# Side-chain changes in an antibody Fv modelled against a DUF3509 domain-containing protein

The Fv covers a mostly helical surface of a DUF3509 domain-containing protein, where hydrophobic side chains lie among acidic, basic and neutral polar ones. Nothing here has been tested in an assay: all structures and effects on binding are model predictions.

Target sequence: MERICSLLNEALTPYQTHLGTADPSGNRQLTVHDPLSGITLRRTVSERQLQEQRLLIDLVDGLHRDLQIAEGRLQPCVIAALQHRQQPQGTFA

Starting Fv: VH: QVQLVQSGAEVKKPGASVKVSCKASGYSFTHSYMHWVRQAPGQGLEWMGYINPGNGDTKYAQNFQDRVTMTRDTSISTAYMELSRLRSDDTAVYYCARGLIPGLPSSPIAYWGQGTTVTVSS VL: DIVMSQSPSSLSASVGDRVTITCKSSQSLYRSKLQLNLLAWYQQKPGKSPKLLIYWASTRASGVPDRFSGSGSGTDFTLTISSLQPEDFATYYCQQSRSGFTFGQGTKLEIK

Modelled complex:
């Protein structure tokens, strides 16, 4: 599971990802979060989705689509803060 | 379905610049790296670099670093590659291409444009 | 940059033959955090864009026939076509994505 979380973190940068522990059915809670924008997605994912590479690719594609939708709903002041996140010296973000 | 449509063929003189466009459709343009790869006549594939259309970050292959510029216009889902100070050995087909896995910079390249022929001759 | 060397540079084969193409990298393509070898294989026919066959050294891309297989790890990789078909005559490229992207020089597979 560490390698799956590493892959998801890289594919979903700058979002932080967390993959919870398996429930009795083998399902896990996937959380994708950006503290700066406040965007959070939560998904229940199956063991099969995480283990089968083609299903994992479909999951990542769907997450990117859902994140794009959430990004389109951001307030203007949040958008301005995000545009500043790459500034040196820690300007507002 | 993912579709990458490139601008038409170009004929240029040595010393000029060329700018090739690649219009993307069927996916979230800002969340997938766009690669540029060229192929000289009778030769192999040569990776030129990629751009992250979401933030504009680029990575260029070493031998193109001083001559290539990759940009994008997110409002029309279009990526651009500009190669300056053209030489006759820059004659090639230029491809835009998208990675298989959105957001992953090390992703294998899976979706290719139709290619743009650039001819550099005196 | 990581240098990719393919062999052979060309070969002739008949329909039904088993074909093996090798690819060597100047550095390991294994990425420990991902537990993957970042090596892909492409097929290209004259006048066409390349087509992804194999990624992560051994995973077949969607729609690629079972006769194509990839193997290897670290610096040494192999593409195998188990029973050559008429449509398989093409040029094949390996490609690393461990550090930037680098293609091998290609292997031209011709009909005998």

Numbering is sequential along each chain and follows no antibody scheme. Binder residues are marked VH or VL, and unmarked residues belong to the target. Each step is compared with the template, the best design up to that point.

At the start, CDR-H1 lies against His64, Leu67, Gln68 and Glu71. CDR-H3 spans Ile57, Asp61 and His64 on one side and Glu10 and Ala11 on the other. The VL loops cover Arg3, Ser6, Leu7, Glu10, Gln53 and Arg54.

## Step 1: VH S106T

VH S106T is predicted to be neutral, and the template stays. Serine and threonine both only graze Glu10 from this CDR-H3 position, so the extra methyl group appears to add little.

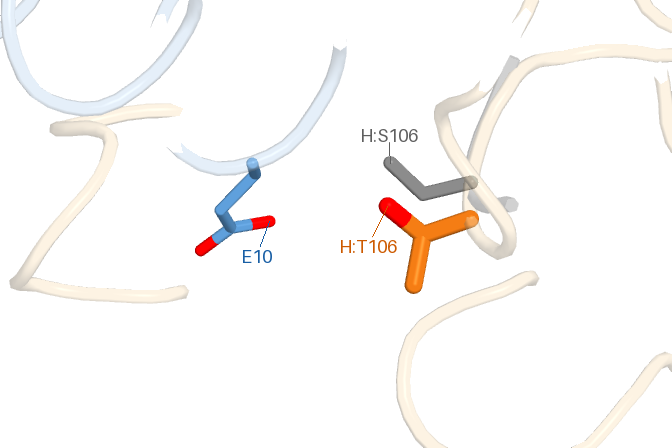
VH S106T beside Glu10, with the old side chain in gray, the new one in orange and target residues in blue. Each close-up shows one of several predicted models, with close polar atoms joined by dashes; the text goes by what most predictions agree on, which may be fewer bonds.

## Step 2: VH G54R

VH G54R is predicted to boost binding greatly and gives a new template. The CDR-H2 glycine has no lasting contact with the target, whereas arginine rests against Pro14 and forms a salt bridge with Glu71. The gain probably comes from a long polar side chain reaching surface that glycine cannot.

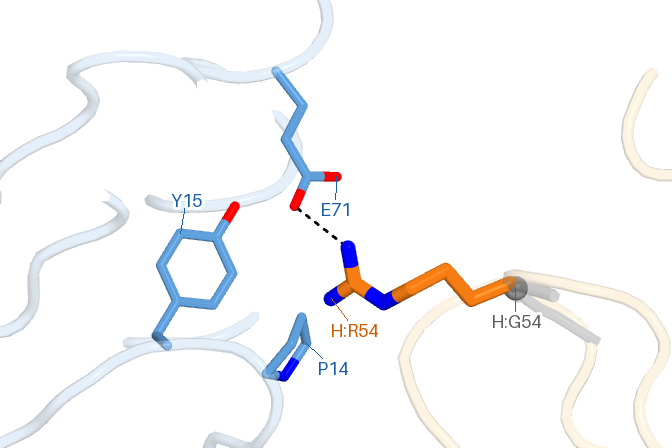
VH G54R with target Pro14, Tyr15 and Glu71.

## Step 3: VH P53I

With VH P53I the modelled interface deteriorates, and the change is dropped. Neither residue contacts the target steadily, but VH His31 and the backbone of VH Pro102 lose hydrogen bonds to His64, while VH His31 gains contact with Tyr15. The effect seems indirect, perhaps because proline helps shape CDR-H2.

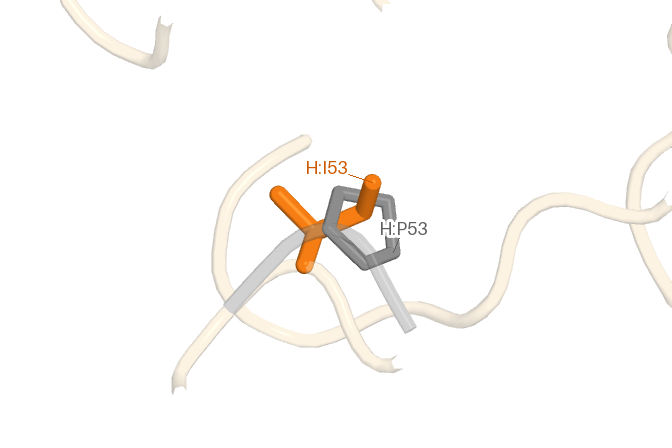
VH P53I, with no target residue near enough to be drawn.

## Step 4: VL R31K + L34K

VL R31K + L34K is predicted to be strongly deleterious and is discarded. In the template's CDR-L1, VL Arg31 pairs with Glu10 and VL Leu34 lies against Ser6 and Leu7. The variant cannot be placed reliably on the target, so its contacts are unknown. A charge beside hydrophobic Leu7 may be costly, but the two changes are not separated.

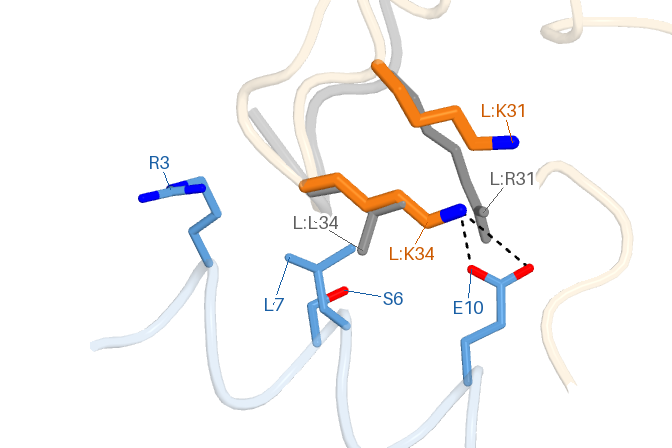
VL R31K + L34K with target Arg3, Ser6, Leu7 and Glu10.

## Step 5: VH H31Y + R54K

The modelled interface deteriorates sharply with VH H31Y + R54K, so the template stands. In CDR-H1, tyrosine keeps the histidine's hydrogen bond to Glu71 but loses the one to His64 and the packing against Leu67. Lysine retains the Glu71 salt bridge but leaves Pro14. Either change could be responsible, and contact with Glu71 alone appears insufficient.

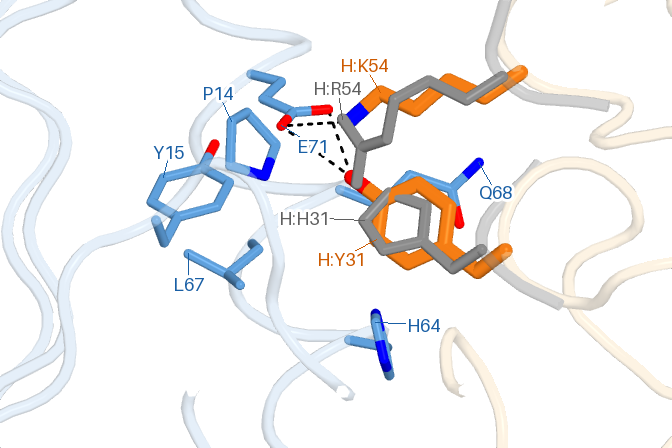
VH H31Y + R54K with target Pro14, His64, Leu67, Gln68 and Glu71.

## Step 6: VH S28A

VH S28A is predicted to be beneficial and joins VH G54R in the template. The CDR-H1 serine both touches Gln68 and hydrogen bonds to it, while alanine keeps only the packing. The contacts do not explain the gain, although a hydrogen bond does not always repay the cost of taking a hydroxyl out of water.

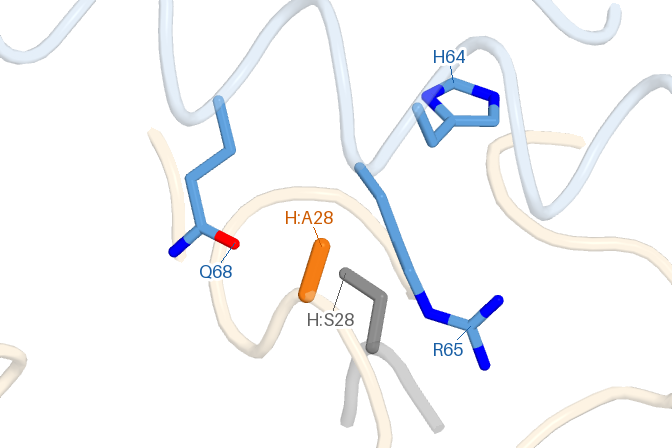
VH S28A near target His64, Arg65 and Gln68.

## Step 7: VL A61E

VL A61E leaves predicted binding essentially unchanged and is not kept. Glutamate forms a salt bridge with Arg54 from a CDR-L2 position where alanine makes no stable contact. Ion pairs open to solvent often contribute little, which may apply here.

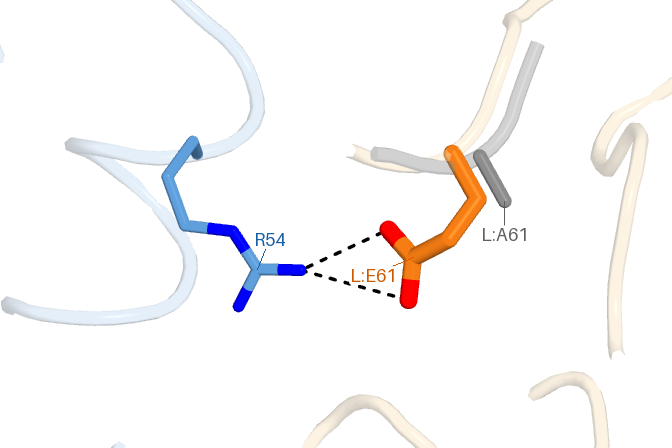
VL A61E beside target Arg54.

## Step 8: VH D57G + VL R98S

VH D57G + VL R98S is predicted to diminish binding greatly and is rejected. VH Asp57 in CDR-H2 only brushes Gln87, as VL Arg98 in CDR-L3 does Ala93, and neither replacement holds a contact. Such small losses do not account for the result. One or both residues may instead support loop structure.

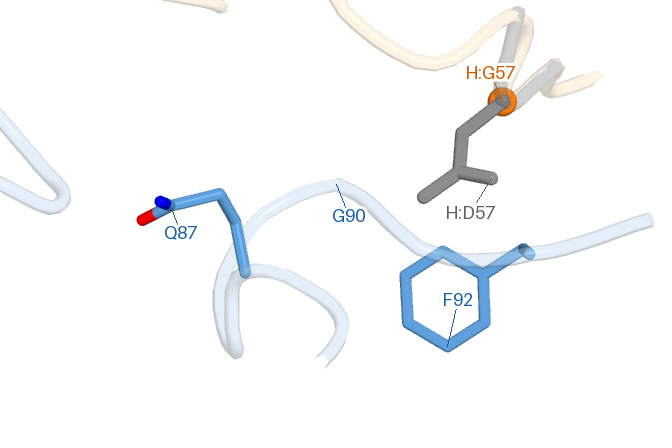
VH D57G with target Gln87, Gly90 and Phe92.

## Step 9: VH F29Y + VL W56L

With VH F29Y + VL W56L the modelled interface deteriorates markedly, and neither change is kept. The CDR-L2 tryptophan covers Leu7 and Gln53, whereas leucine scarcely reaches Gln53, and VH Leu104 also loses Leu7. VH Tyr29 turns a marginal contact with Gln68 into a backbone hydrogen bond. Uncovering Leu7 is a plausible cause, though neither change is tested alone.

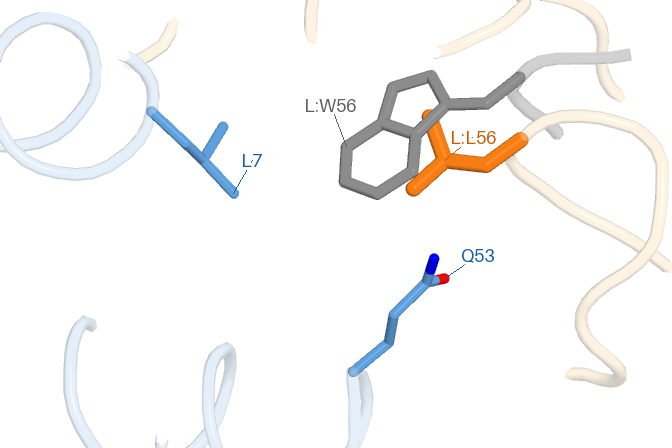
VL W56L with target Leu7 and Gln53.

## Step 10: VH P102L + VL R31Y

VH P102L + VL R31Y is predicted to be neutral, leaving the template as it is. In CDR-H3, leucine reproduces the proline's packing against Asp61 and His64 and its backbone hydrogen bond to His64. VL Tyr31 replaces the salt bridge to Glu10 with a hydrogen bond and packing. Both changes may be tolerated, or their effects may cancel.

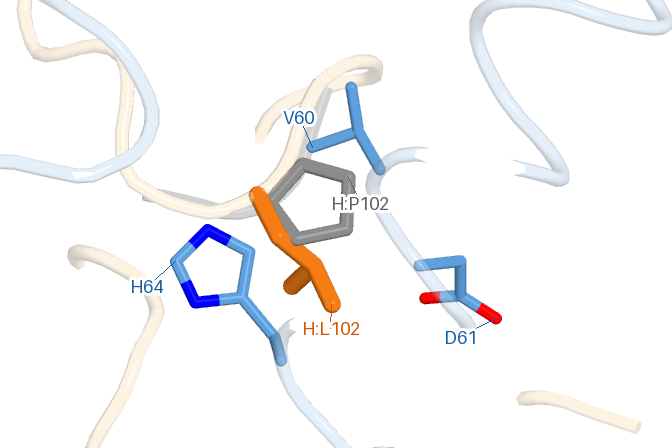
VH P102L near target Val60, Asp61 and His64.

## Step 11: VH Y50W + R54H

Predicted binding holds level with VH Y50W + R54H, and the pair is not adopted. Neither aromatic residue at VH position 50 engages the target. VH His54 gives up the arginine's salt bridge and Pro14 contact but hydrogen bonds to Glu71, suggesting that a polar partner can serve there, at least alongside VH Trp50.

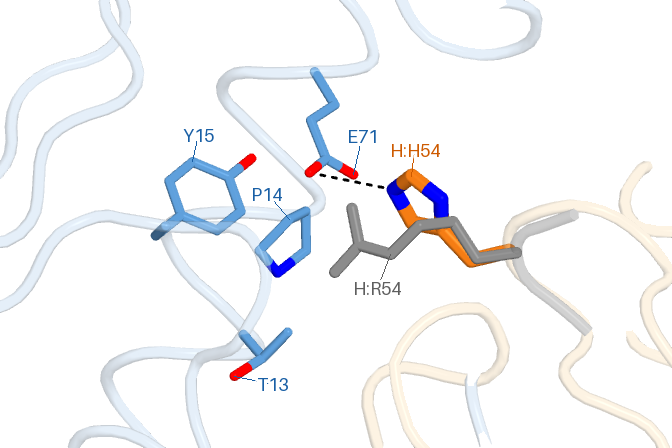
VH R54H with target Thr13, Pro14, Tyr15 and Glu71.

## Step 12: VH N55R

VH N55R is predicted to be deleterious and is set aside. The CDR-H2 asparagine lightly touches Gln86, and arginine finds no steady partner. Nearby binder residues gain contacts with Tyr15 and Gln68, so the contacts leave the decline unexplained.

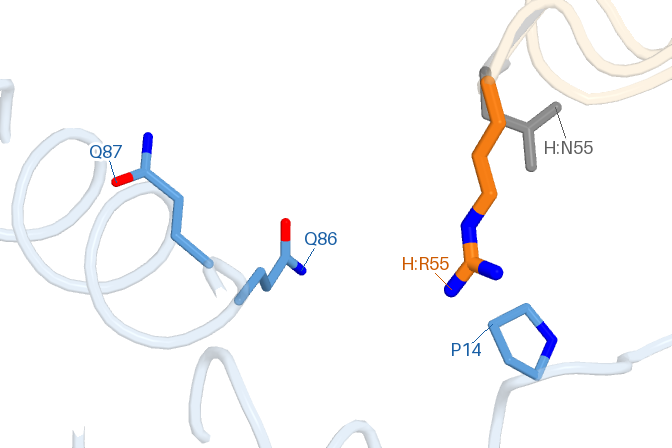
VH N55R with target Pro14, Gln86 and Gln87.

## Step 13: VH L100M + VL L34I

A large loss of binding is predicted for VH L100M + VL L34I, and the template is retained. Like the leucines they replace, VH Met100 meets Ile57 and VL Ile34 meets Ser6 and Leu7, but the Fv shifts on the target. Side-chain shape, beyond hydrophobicity, probably matters at one or both sites.

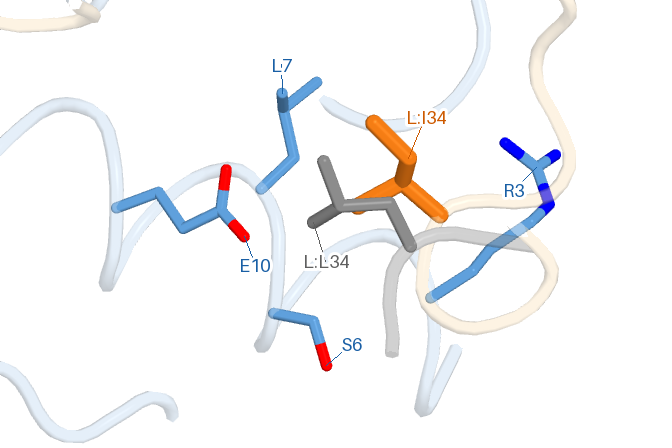
VL L34I with target Arg3, Ser6, Leu7 and Glu10.

## Step 14: VH P102E + VL L34F

VH P102E + VL L34F is predicted to diminish binding severely and is dropped. Glutamate keeps the proline's backbone hydrogen bond to His64 and adds one to Asp61, but brings its negative charge close to that aspartate. VL Phe34 retains Ser6 and Leu7 and also reaches Glu10. Charge repulsion is a likely cost, although the bulkier ring may contribute.

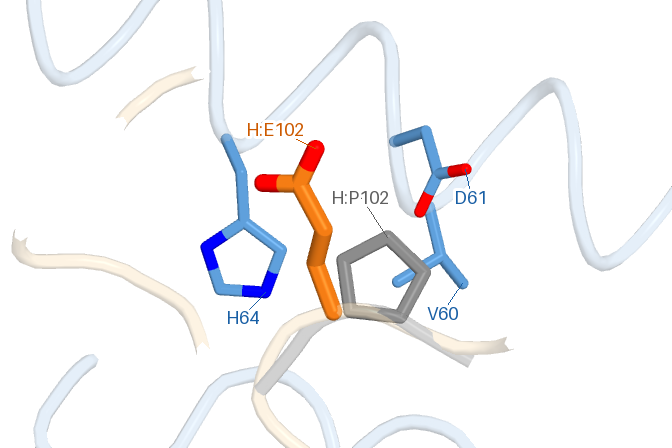
VH P102E near target Val60, Asp61 and His64.

## Step 15: VH P105E + VL R31Y

The modelled interface improves with VH P105E + VL R31Y, and both changes enter the template. The CDR-H3 proline lies against Phe92, whereas glutamate has no persistent contact. VL Tyr31 again trades the Glu10 salt bridge for a hydrogen bond and packing, and the backbones of VH Phe29 and VH Thr30 gain hydrogen bonds to Gln68. Similar contacts arise in the neutral step 10, so they do not settle which change helps.

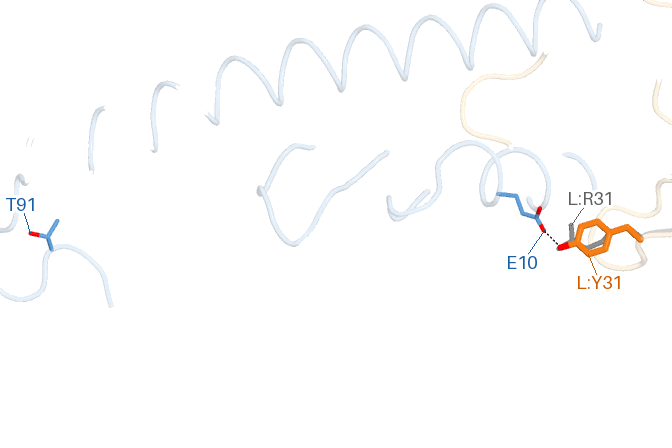
VL R31Y with target Glu10 and Thr91.

## Step 16: VH G103P

VH G103P is predicted to be highly deleterious and is not retained. The CDR-H3 glycine skims Glu10, Ala11 and His64. Proline presses against Ala11 and His64, while VH Arg54 loses its Tyr15 packing and Glu71 salt bridge. The loop may need glycine's small size or backbone freedom to sit properly.

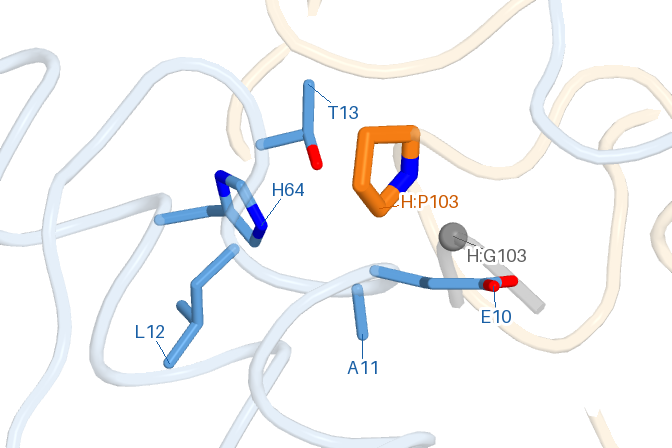
VH G103P with target Glu10, Ala11, Leu12, Thr13 and His64.

## Step 17: VH Y27N

VH Y27N is predicted to diminish binding, so the template stays. Tyrosine makes only glancing contact with Asp61 and Arg65, and asparagine has no steady contact. VH Gly26 loses its backbone hydrogen bond to Arg65 and VH Ala28 leaves His64 and Gln68, although VH His31 gains Asp61 and Arg65. The ring probably helps position CDR-H1.

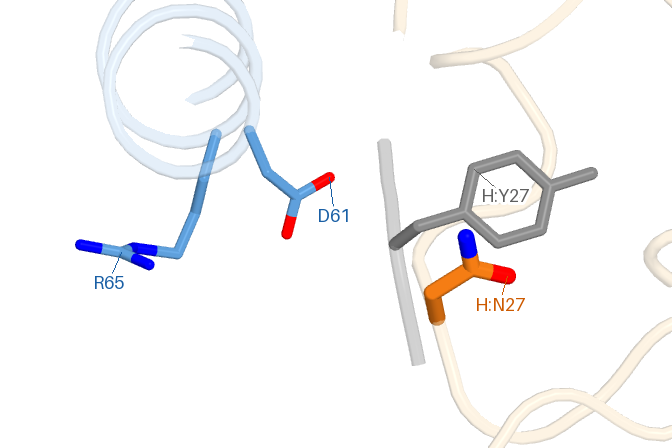
VH Y27N near target Asp61 and Arg65.

## Step 18: VH F29W

VH F29W is predicted to be neutral and is not carried forward. The phenylalanine's backbone hydrogen bond to Gln68 gives way to a faint contact, and VH Thr30 loses its backbone bond too. VH Arg54 also loses the Glu71 salt bridge, so that loss alone is unlikely to explain step 16.

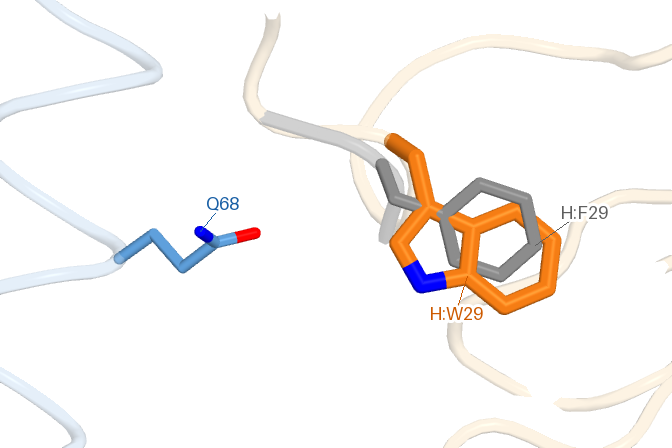
VH F29W beside target Gln68.

## The design with VH S28A + G54R + P105E + VL R31Y

The best design is the template from step 15. Its interface is modelled with confidence, and it is predicted to bind far better than the starting Fv.

Final Fv: VH: QVQLVQSGAEVKKPGASVKVSCKASGYAFTHSYMHWVRQAPGQGLEWMGYINPRNGDTKYAQNFQDRVTMTRDTSISTAYMELSRLRSDDTAVYYCARGLIPGLESSPIAYWGQGTTVTVSS VL: DIVMSQSPSSLSASVGDRVTITCKSSQSLYYSKLQLNLLAWYQQKPGKSPKLLIYWASTRASGVPDRFSGSGSGTDFTLTISSLQPEDFATYYCQQSRSGFTFGQGTKLEIK

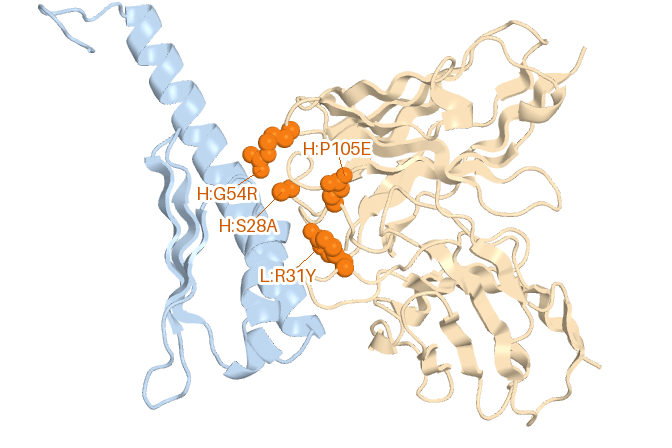
The whole final complex, with the target in pale blue, the binder in pale orange and side chains that differ from the start as orange spheres.

## What the predictions favor on this target

Around His64, Gln68 and Glu71, the predictions favor a small alanine at VH 28, histidine retained at VH 31, and a hydrogen bond donor at VH 54 that can reach Glu71. Arginine at VH 54 gives the largest predicted gain, although its salt bridge appears dispensable and histidine serves in one paired change.

The hydrophobic contacts center on Ile57, covered by VH Leu100 and VH Ile101, and on Leu7, covered by VH Leu104, VL Leu34 and VL Trp56. Every variant altering VH Leu100, VL Leu34 or VL Trp56 is predicted to bind far worse, though each carries a second change. Beside Asp61, a nonpolar proline or leucine suits VH 102. Glu10 accepts arginine or tyrosine at VL 31, with tyrosine favored in combination with VH Glu105.

The predictions argue against an acidic residue next to Asp61 or a charge next to Leu7, both on the evidence of paired changes. They also favor keeping VH Tyr27, VH Pro53, VH Asn55 and VH Gly103, and avoiding the joint loss of VH Asp57 and VL Arg98. These residues touch the target little or not at all, yet may hold the contacting loops in place.